# Reading an antibody interface on a LysM protein, one variant at a time

The target was a LysM peptidoglycan-binding domain-containing protein from Bacillota, possibly just one domain of the full protein. The site spanned strands, loops and helical residues, and the binder was an antibody Fv.

Target sequence: MEYLIYRVRKGENAEDVARKTGVAARRICALNNCREEQIEEGVRLLIAQAEGREYVVRPFDSLSSVARRFNVSEKHILENNALTSPTLFIGQKLYV

Starting design: VH: EVQLQQSGAELVKPGASVKLSCTASGFTLTDFLIHWVKQRPEKGLEWIGRIDPEDGDTKYDPKFQDKATITADTSSNTAYLQLSSLTSEDTAVYYCAGRQVLNLIYWGQGTTLTVSS VL: DIQMTQSPASLSASVGETVTITCRASGNINENLAWYQQKQGKSPQLLVYNADILADGVPSRFSGSGSGTQYSLKINSLQPEDFGSYYCQHYSGKSYTFGGGTKLEIK

Co-folded model of the target and the binder:
Amino acid sequence: MEYLIYRVRKGENAEDVARKTGVAARRICALNNCREEQIEEGVRLLIAQAEGREYVVRPFDSLSSVARRFNVSEKHILENNALTSPTLFIGQKLYV
Amino acid sequence: EVQLQQSGAELVKPGASVKLSCTASGFTLTDFLIHWVKQRPEKGLEWIGRIDPEDGDTKYDPKFQDKATITADTSSNTAYLQLSSLTSEDTAVYYCAGRQVLNLIYWGQGTTLTVSS
Amino acid sequence: DIQMTQSPASLSASVGETVTITCRASGNINENLAWYQQKQGKSPQLLVYNADILADGVPSRFSGSGSGTQYSLKINSLQPEDFGSYYCQHYSGKSYTFGGGTKLEIK
Repeated sequence: MEYLIYRVRKGENAEDVARKTGVAARRICALNNCREEQIEEGVRLLIAQAEGREYVVRPFDSLSSVARRFNVSEKHILENNALTSPTLFIGQKLYV
Repeated sequence: EVQLQQSGAELVKPGASVKLSCTASGFTLTDFLIHWVKQRPEKGLEWIGRIDPEDGDTKYDPKFQDKATITADTSSNTAYLQLSSLTSEDTAVYYCAGRQVLNLIYWGQGTTLTVSS
Repeated sequence: DIQMTQSPASLSASVGETVTITCRASGNINENLAWYQQKQGKSPQLLVYNADILADGVPSRFSGSGSGTQYSLKINSLQPEDFGSYYCQHYSGKSYTFGGGTKLEIK
């Protein structure tokens, strides 16, 4: 999980924050112990972004090609998936 | 450690002005909205107003609109409460408090202001 | 503007007793209510928010309840450290309003 503090901007509601951060409004509210209507300009929200999508390794994938495809570093993939080797297997699930 | 450190006690005369300070340590002031709260023993807690230190935006309780001015200086990590035209009704303890979402979680230790002729 | 009426203004109780403090709003506040504890000579500390959610580190003997215009703080099995003052507070994006407070004293 990647965490950030999001300052709610003028005219934004919970849905606007969700779109900008990629995190559902209900999940934002759960983490911050608030209701959607309590999200107003100037509120500081802790946002827990998922650091990746589930991806199933395909033929000819390598750590480098997957990293380029999802615009992340190879180190990110290794750490996020607790991998000790850059070797990928077809059908292996990765969170990228 | 997150702390709000307030300035020391003040003894001032009626008609004067005073500026109280609230300095953040262990965090950046702009990570919070900074509120000011007045407490007289017989009156309990009264909300004065708040500032967003990021852009300087302020809101005040109407009772304090012409009494209080809240400012922030991000370079010194400090928020200020200025009170003007002091009277005996301004004798109180003043607290600063930090808010991220809704609740006043981080409180300063309070500053005692005494207005005496 | 919302006004908060808190009762009782003072309350005497013994260690081990259960007490209830009430707060009434002049209009519906939709559970936008917090409870603060202030021990003698100390700053206020958050106990409960959104009417019934305990702040981190607050003992489970504290509980909040209520809706609409009527709210309560209940303290089960009082401990020596629970004596002090309690304030309810209505909050909105625009303003914050405290109740008049309740002083909880040892009997």

Numbering runs sequentially along each chain, not by an antibody scheme. All structures and binding effects described here were computed, not measured.

At the start, VH faced the target's I5, R7 and R44, and its CDR-H3 reached N32, C34, Q38 and V43. VL met the target's N33, R35 and Q38. Each variant was built on the best design so far, the incumbent, and compared with it.

## 1. VH F32L, VH D55A and VL N30I

VH F32 grazed the target's R44, VH D55 formed a salt bridge with R7 while lying near the like-charged E41, and VL N30 made a backbone hydrogen bond to R35. Replacing all three was expected to weaken binding, though with some doubt. No reliable pose emerged. Alanine cannot keep the salt bridge, but the three effects could not be separated.

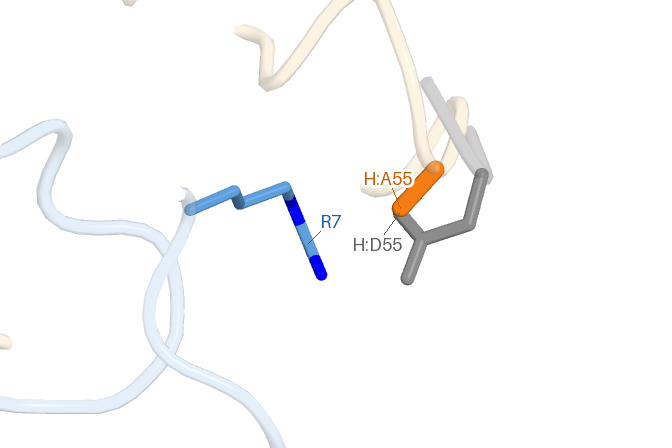
VH D55A beside target R7, with the old side chain in gray, the new one in orange and target residues in blue. Only one of the repeated predictions is pictured each time, with dashes for its possible hydrogen bonds; only those that persist from model to model count as bonds in the text.

## 2. VH L33Y

VH L33, in CDR-H1, lightly touched the target's G42, V43 and R44. The L33Y variant's predicted affinity decreased, and its placement was uncertain. A tyrosine ring may have been too large for a position so close to the target strand.

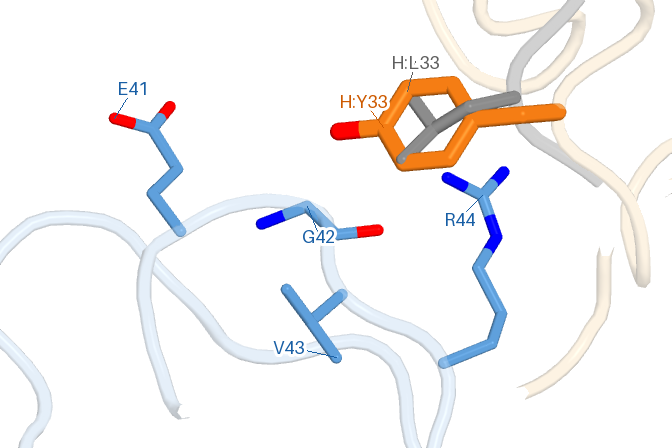
VH L33Y with target E41, G42, V43 and R44.

## 3. VH L102S

VH L102, in CDR-H3, packed against the target's Q38. The change to serine seemed to hurt modelled binding, leaving no dependable pose. Serine is small and polar, so it probably could not supply the surface that leucine had laid against the glutamine.

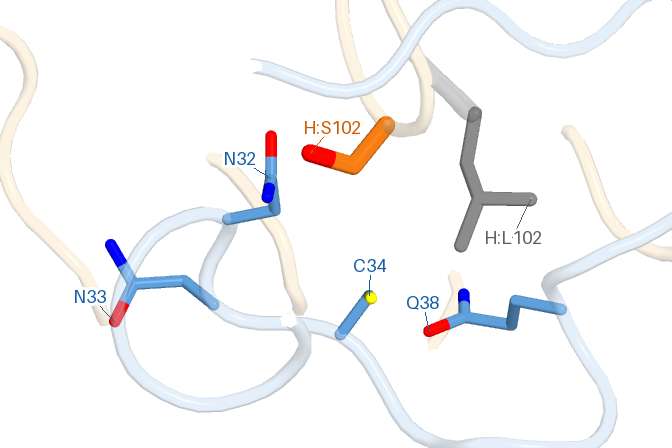
VH L102S with target N32, N33, C34 and Q38.

## 4. VL N32Y, Y91F and G93I

VL N32 hydrogen-bonded to the target's R35 and Q38, while in CDR-L3, Y91 brushed Q38 and G93 brushed E40. Were the binder to take on all three replacements, the predicted result would be a loss of binding. The complex could not be modelled with confidence. Losing the compact asparagine and its bonds was a plausible cause, though untested alone.

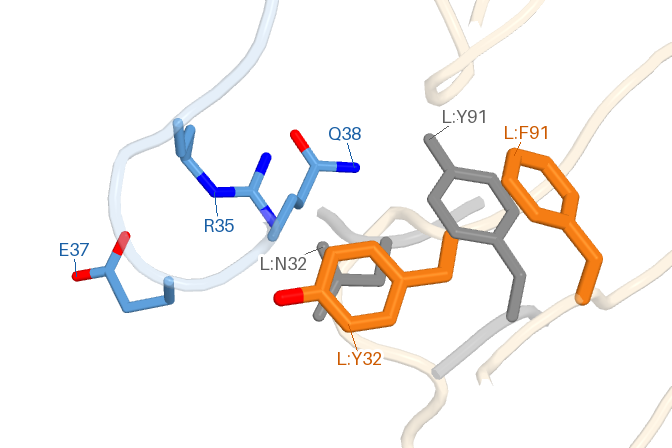
VL N32Y and Y91F with target R35, E37 and Q38.

## 5. VH L33I, VH V101Y and VL N30T

VH L33 skirted the target's G42 to R44, VH V101 packed against N32, C34 and V43, and VL N30 bonded to R35 through the backbone. This trio was expected to weaken binding, and it gave no trustworthy pose. Tyrosine may have crowded the space valine occupied, but either other replacement could have contributed.

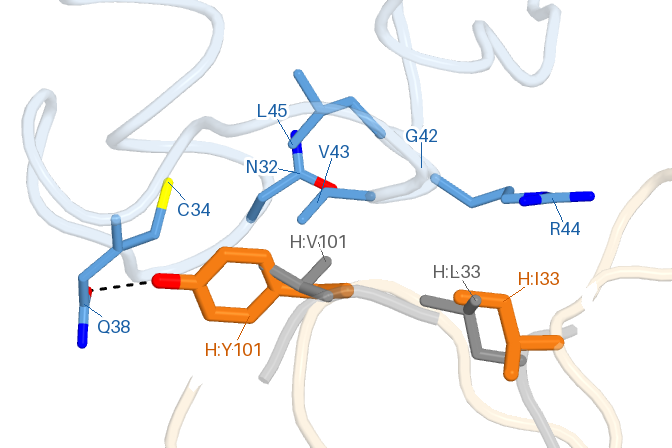
VH V101Y and L33I with target N32, C34, Q38 and G42 to L45.

## 6. VL G93A

VL G93 made only glancing contact with the target's E40. The G93A variant's computed affinity was essentially maintained. Alanine touched E40 just as lightly, suggesting room for a methyl group but nothing to gain from it. The starting design remained the incumbent.

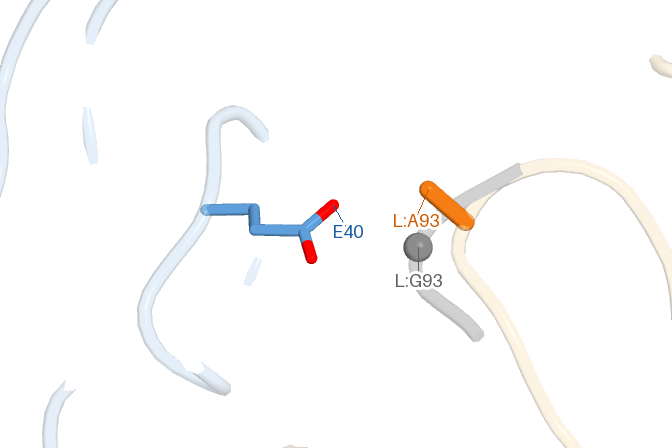
VL G93A beside target E40.

## 7. VL Y91W

VL Y91 lay just within reach of the target's Q38. The change to tryptophan appeared to hurt predicted binding, and no convincing pose was found. The larger ring system may have disturbed nearby binder residues that held Q38, although the contacts could not confirm this.

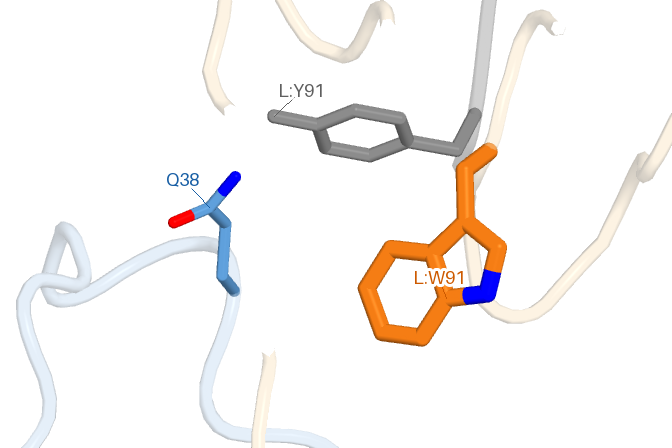
VL Y91W beside target Q38.

## 8. VH D31M, VH I105K and VL E31N

VH D31 packed against the target's I5, VH I105 had no lasting target contact, and VL E31 grazed R35. With all three replacements, the modelled result was an improvement in binding.

VH M31 lightly touched R44, VH K105 stayed off the target, and VL N31 still grazed R35. Removing a charge from beside the hydrophobic I5 may have helped, but the contacts offered no clear explanation and no single replacement could take the credit. This variant became the incumbent.

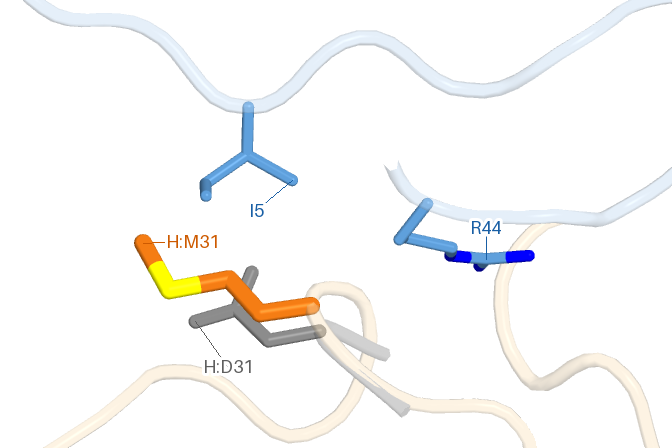
VH D31M with target I5 and R44.

## 9. VL Y49F

VL Y49, a framework residue, both packed against the target's N33 and hydrogen-bonded to it. Y49F was expected to improve binding.

Phenylalanine kept the packing and gave up the bond. The ring therefore seemed to be the useful part, perhaps because the hydroxyl's bond did not repay the cost of stripping away its water. Y49F was carried forward.

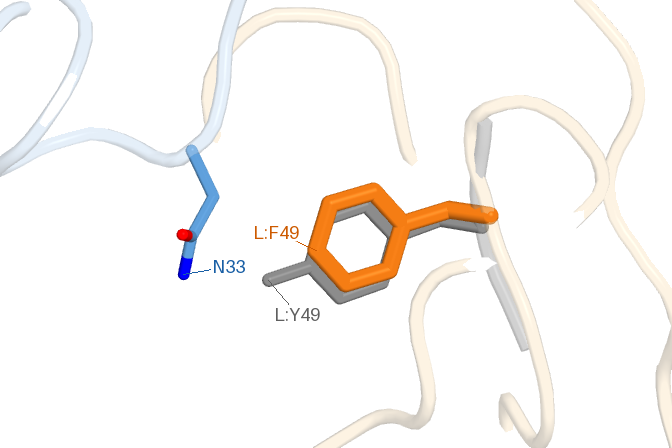
VL Y49F beside target N33.

## 10. VH M31I, L33T and D52N

In the incumbent, VH M31 brushed the target's I5 and R44, L33 brushed G42 and R44, and D52 formed salt bridges with both R7 and R44. The triple variant's predicted affinity fell sharply, with no reliable pose. Asparagine resembles aspartate in shape but lacks the charge that suited two arginines, making D52N the leading suspect, though not a proven one.

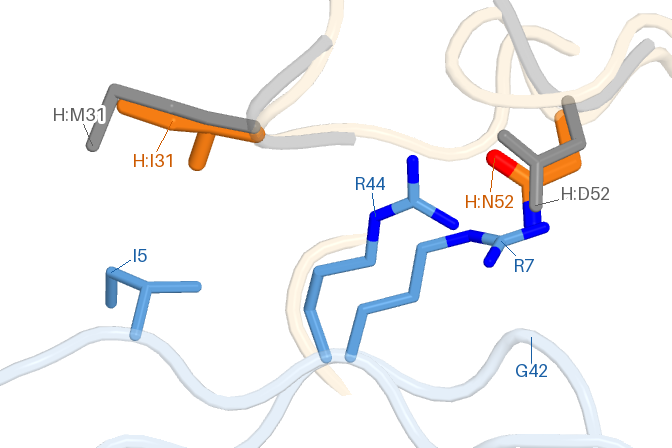
VH D52N and M31I, laid onto the earlier design's pose, with target I5, R7, G42 and R44.

## 11. VH L33D, VH V101I and VL Y91F

VH L33 lightly touched the target's G42 and R44, VH V101 packed against V43, and VL Y91 grazed Q38. Together, these changes seemed to hurt modelled binding badly.

VH D33 only grazed R44, forming no salt bridge, VH I101 packed against the target's N32 instead of V43, and VL F91 lost touch with the target. An acid without a partner may have been costly, but the blame could not be assigned.

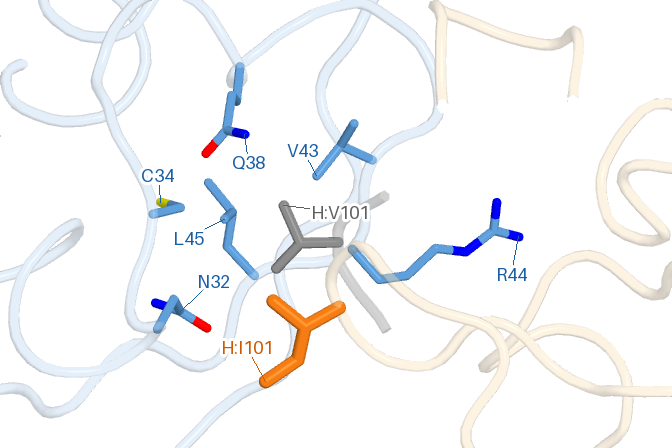
VH V101I with target N32, C34, Q38, V43, R44 and L45.

## 12. VH R99Q

VH R99, in CDR-H3, made marginal contact with the target's V43. Were the binder to take on R99Q, the predicted result would be better binding.

Glutamine made no steady contact, VH V101 stopped packing against V43, and VH D55 again lay near E41. None of that explained the gain. Removing a positive charge facing an arginine-rich site was one possible reason. R99Q joined the incumbent.

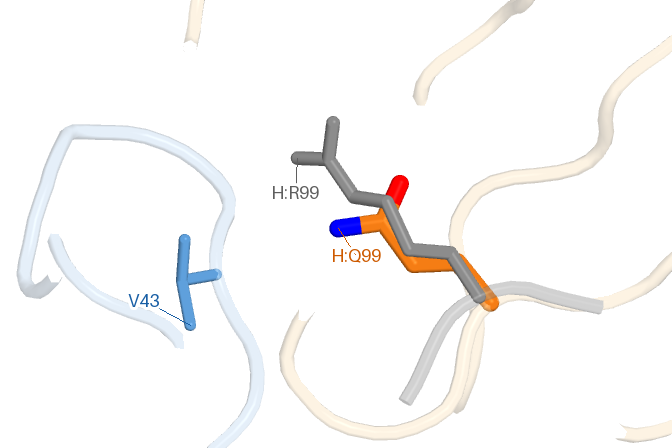
VH R99Q beside target V43.

## 13. VH E54P

VH E54, in CDR-H2, packed against the target's R7 without forming a salt bridge. E54P was expected to leave binding about as it was.

Proline packed against R7 too, suggesting that this position did not need a charge. VH L33 gained packing on G42, while VH D57 came near the like-charged E41. The incumbent stayed.

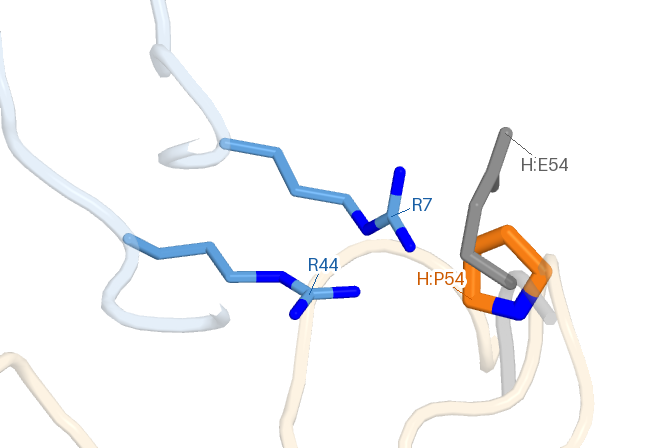
VH E54P with target R7 and R44.

## 14. VL N30L, N50G and G93A

VL N30 made its backbone bond to the target's R35, and G93 brushed E40. VL N50, in CDR-L2, hydrogen-bonded to both Q38 and the backbone of N33. The variant's computed affinity decreased steeply.

VL L30 kept the backbone bond, A93 still brushed E40, and VH L102 gained packing on V43, but VL G50 lost steady contact altogether. Since G93A had been neutral alone, the missing bonds at position 50 were the likeliest cause.

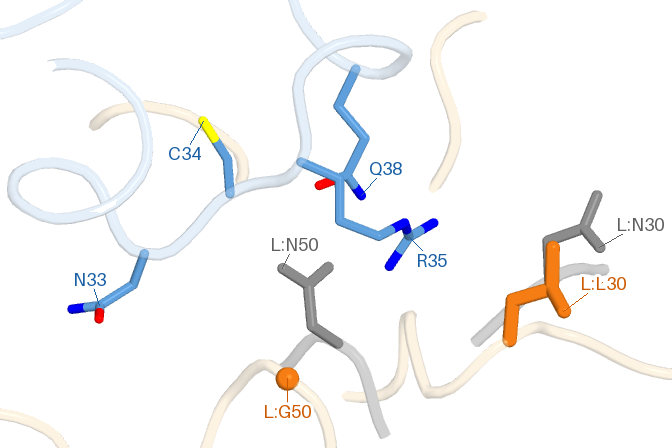
VL N50G and N30L with target N33, C34, R35 and Q38.

## 15. VL N50L

Here VL N50, with its bonds to the target's N33 backbone and Q38, was the only residue replaced. The change to leucine seemed to hurt predicted binding severely.

Leucine merely skimmed N33, C34, R35 and Q38, and new packing between VH V101 and C34 did not compensate. Leucine is close to asparagine in size but has no side-chain donor or acceptor. Together with the glycine variant, this pointed to a need for the amide's hydrogen bonds.

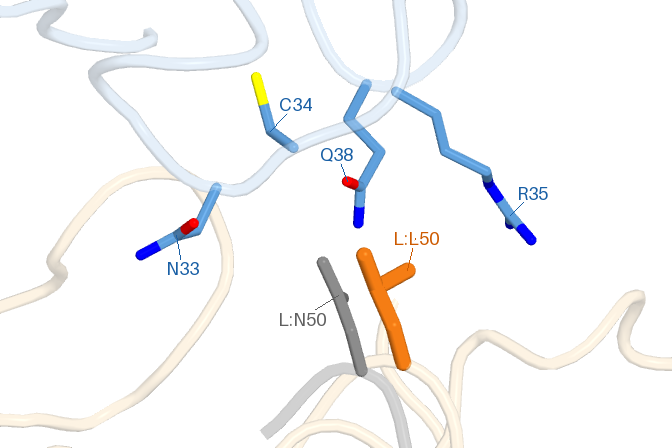
VL N50L with target N33, C34, R35 and Q38.

## 16. VH T30K

VH T30, in CDR-H1, made a backbone hydrogen bond to the target's R44. With lysine there, the modelled result was no real change in binding. The bond survived, presumably because it did not depend on the side chain. The incumbent was kept.

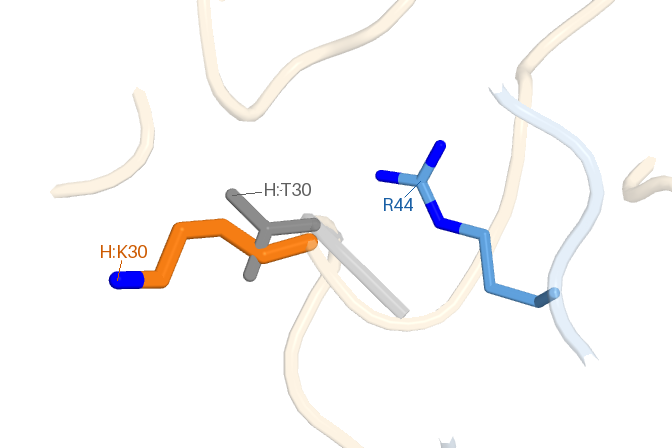
VH T30K beside target R44.

## 17. VH V101S, VH L102M and VL N32A

VH V101 packed against the target's N32 and VH L102 against Q38, while VL N32 hydrogen-bonded to R35 and Q38. These replacements were expected to weaken binding greatly.

VH S101 packed against the target's N32, bonded to its backbone and made a backbone-to-backbone bond with R44. VH M102 packed against C34, Q38 and V43. VL A32, however, lost both hydrogen bonds and only grazed Q38. That loss may have outweighed the new contacts, consistent with variant 4, although VL N32 was never replaced alone.

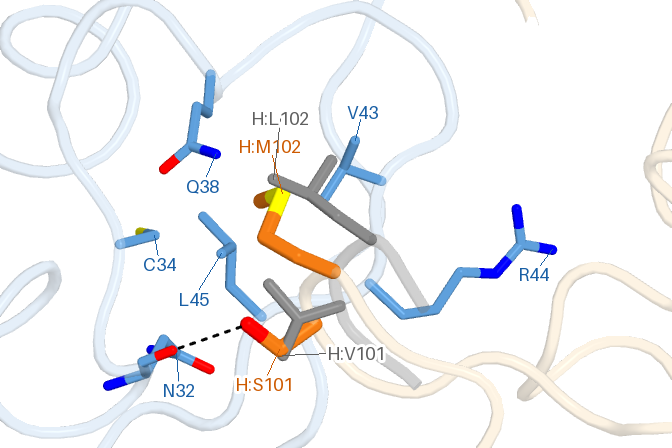
VH V101S and L102M with target N32, C34, Q38, V43, R44 and L45.

## The final design

The best design was variant 12, carrying VH D31M, R99Q and I105K with VL E31N and Y49F. It was predicted to bind far better than the start, with a confidently modelled interface in which VL I53 also packed against the target's N33.

Final design: VH: EVQLQQSGAELVKPGASVKLSCTASGFTLTMFLIHWVKQRPEKGLEWIGRIDPEDGDTKYDPKFQDKATITADTSSNTAYLQLSSLTSEDTAVYYCAGQQVLNLKYWGQGTTLTVSS VL: DIQMTQSPASLSASVGETVTITCRASGNINNNLAWYQQKQGKSPQLLVFNADILADGVPSRFSGSGSGTQYSLKINSLQPEDFGSYYCQHYSGKSYTFGGGTKLEIK

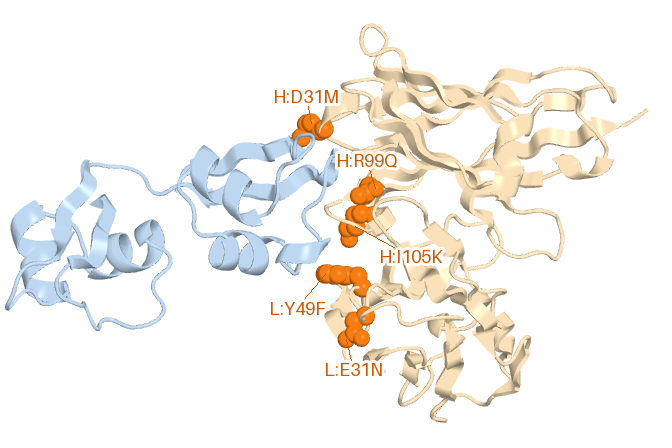
The whole final complex, with the target in pale blue, the binder in pale orange and side chains that differ from the start as orange spheres.

## What this target wants from a binder

The predictions favored a polar VL grip on the target's N33, R35 and Q38. Asparagine at VL 50 had the clearest support, with asparagine at VL 32 implicated only through combined replacements. Beside them, phenylalanine was preferred to tyrosine at VL 49 for packing against N33.

In VH, the predictions favored keeping the acids D52, paired with the target's R7 and R44, and D55, paired with R7, although neither was tested alone. They also favored leucine over serine at VH 102 against Q38, and neutral glutamine over arginine at VH 99. Every variant that altered VH L33, VH V101 or VL Y91 fared worse, usually with other changes alongside. VH T30K, VH E54P and VL G93A were tolerated without gain.

The things to avoid, by these predictions, were larger rings at VH 33 and VL 91, and giving up the VL hydrogen bonds to Q38, even in exchange for more packing elsewhere.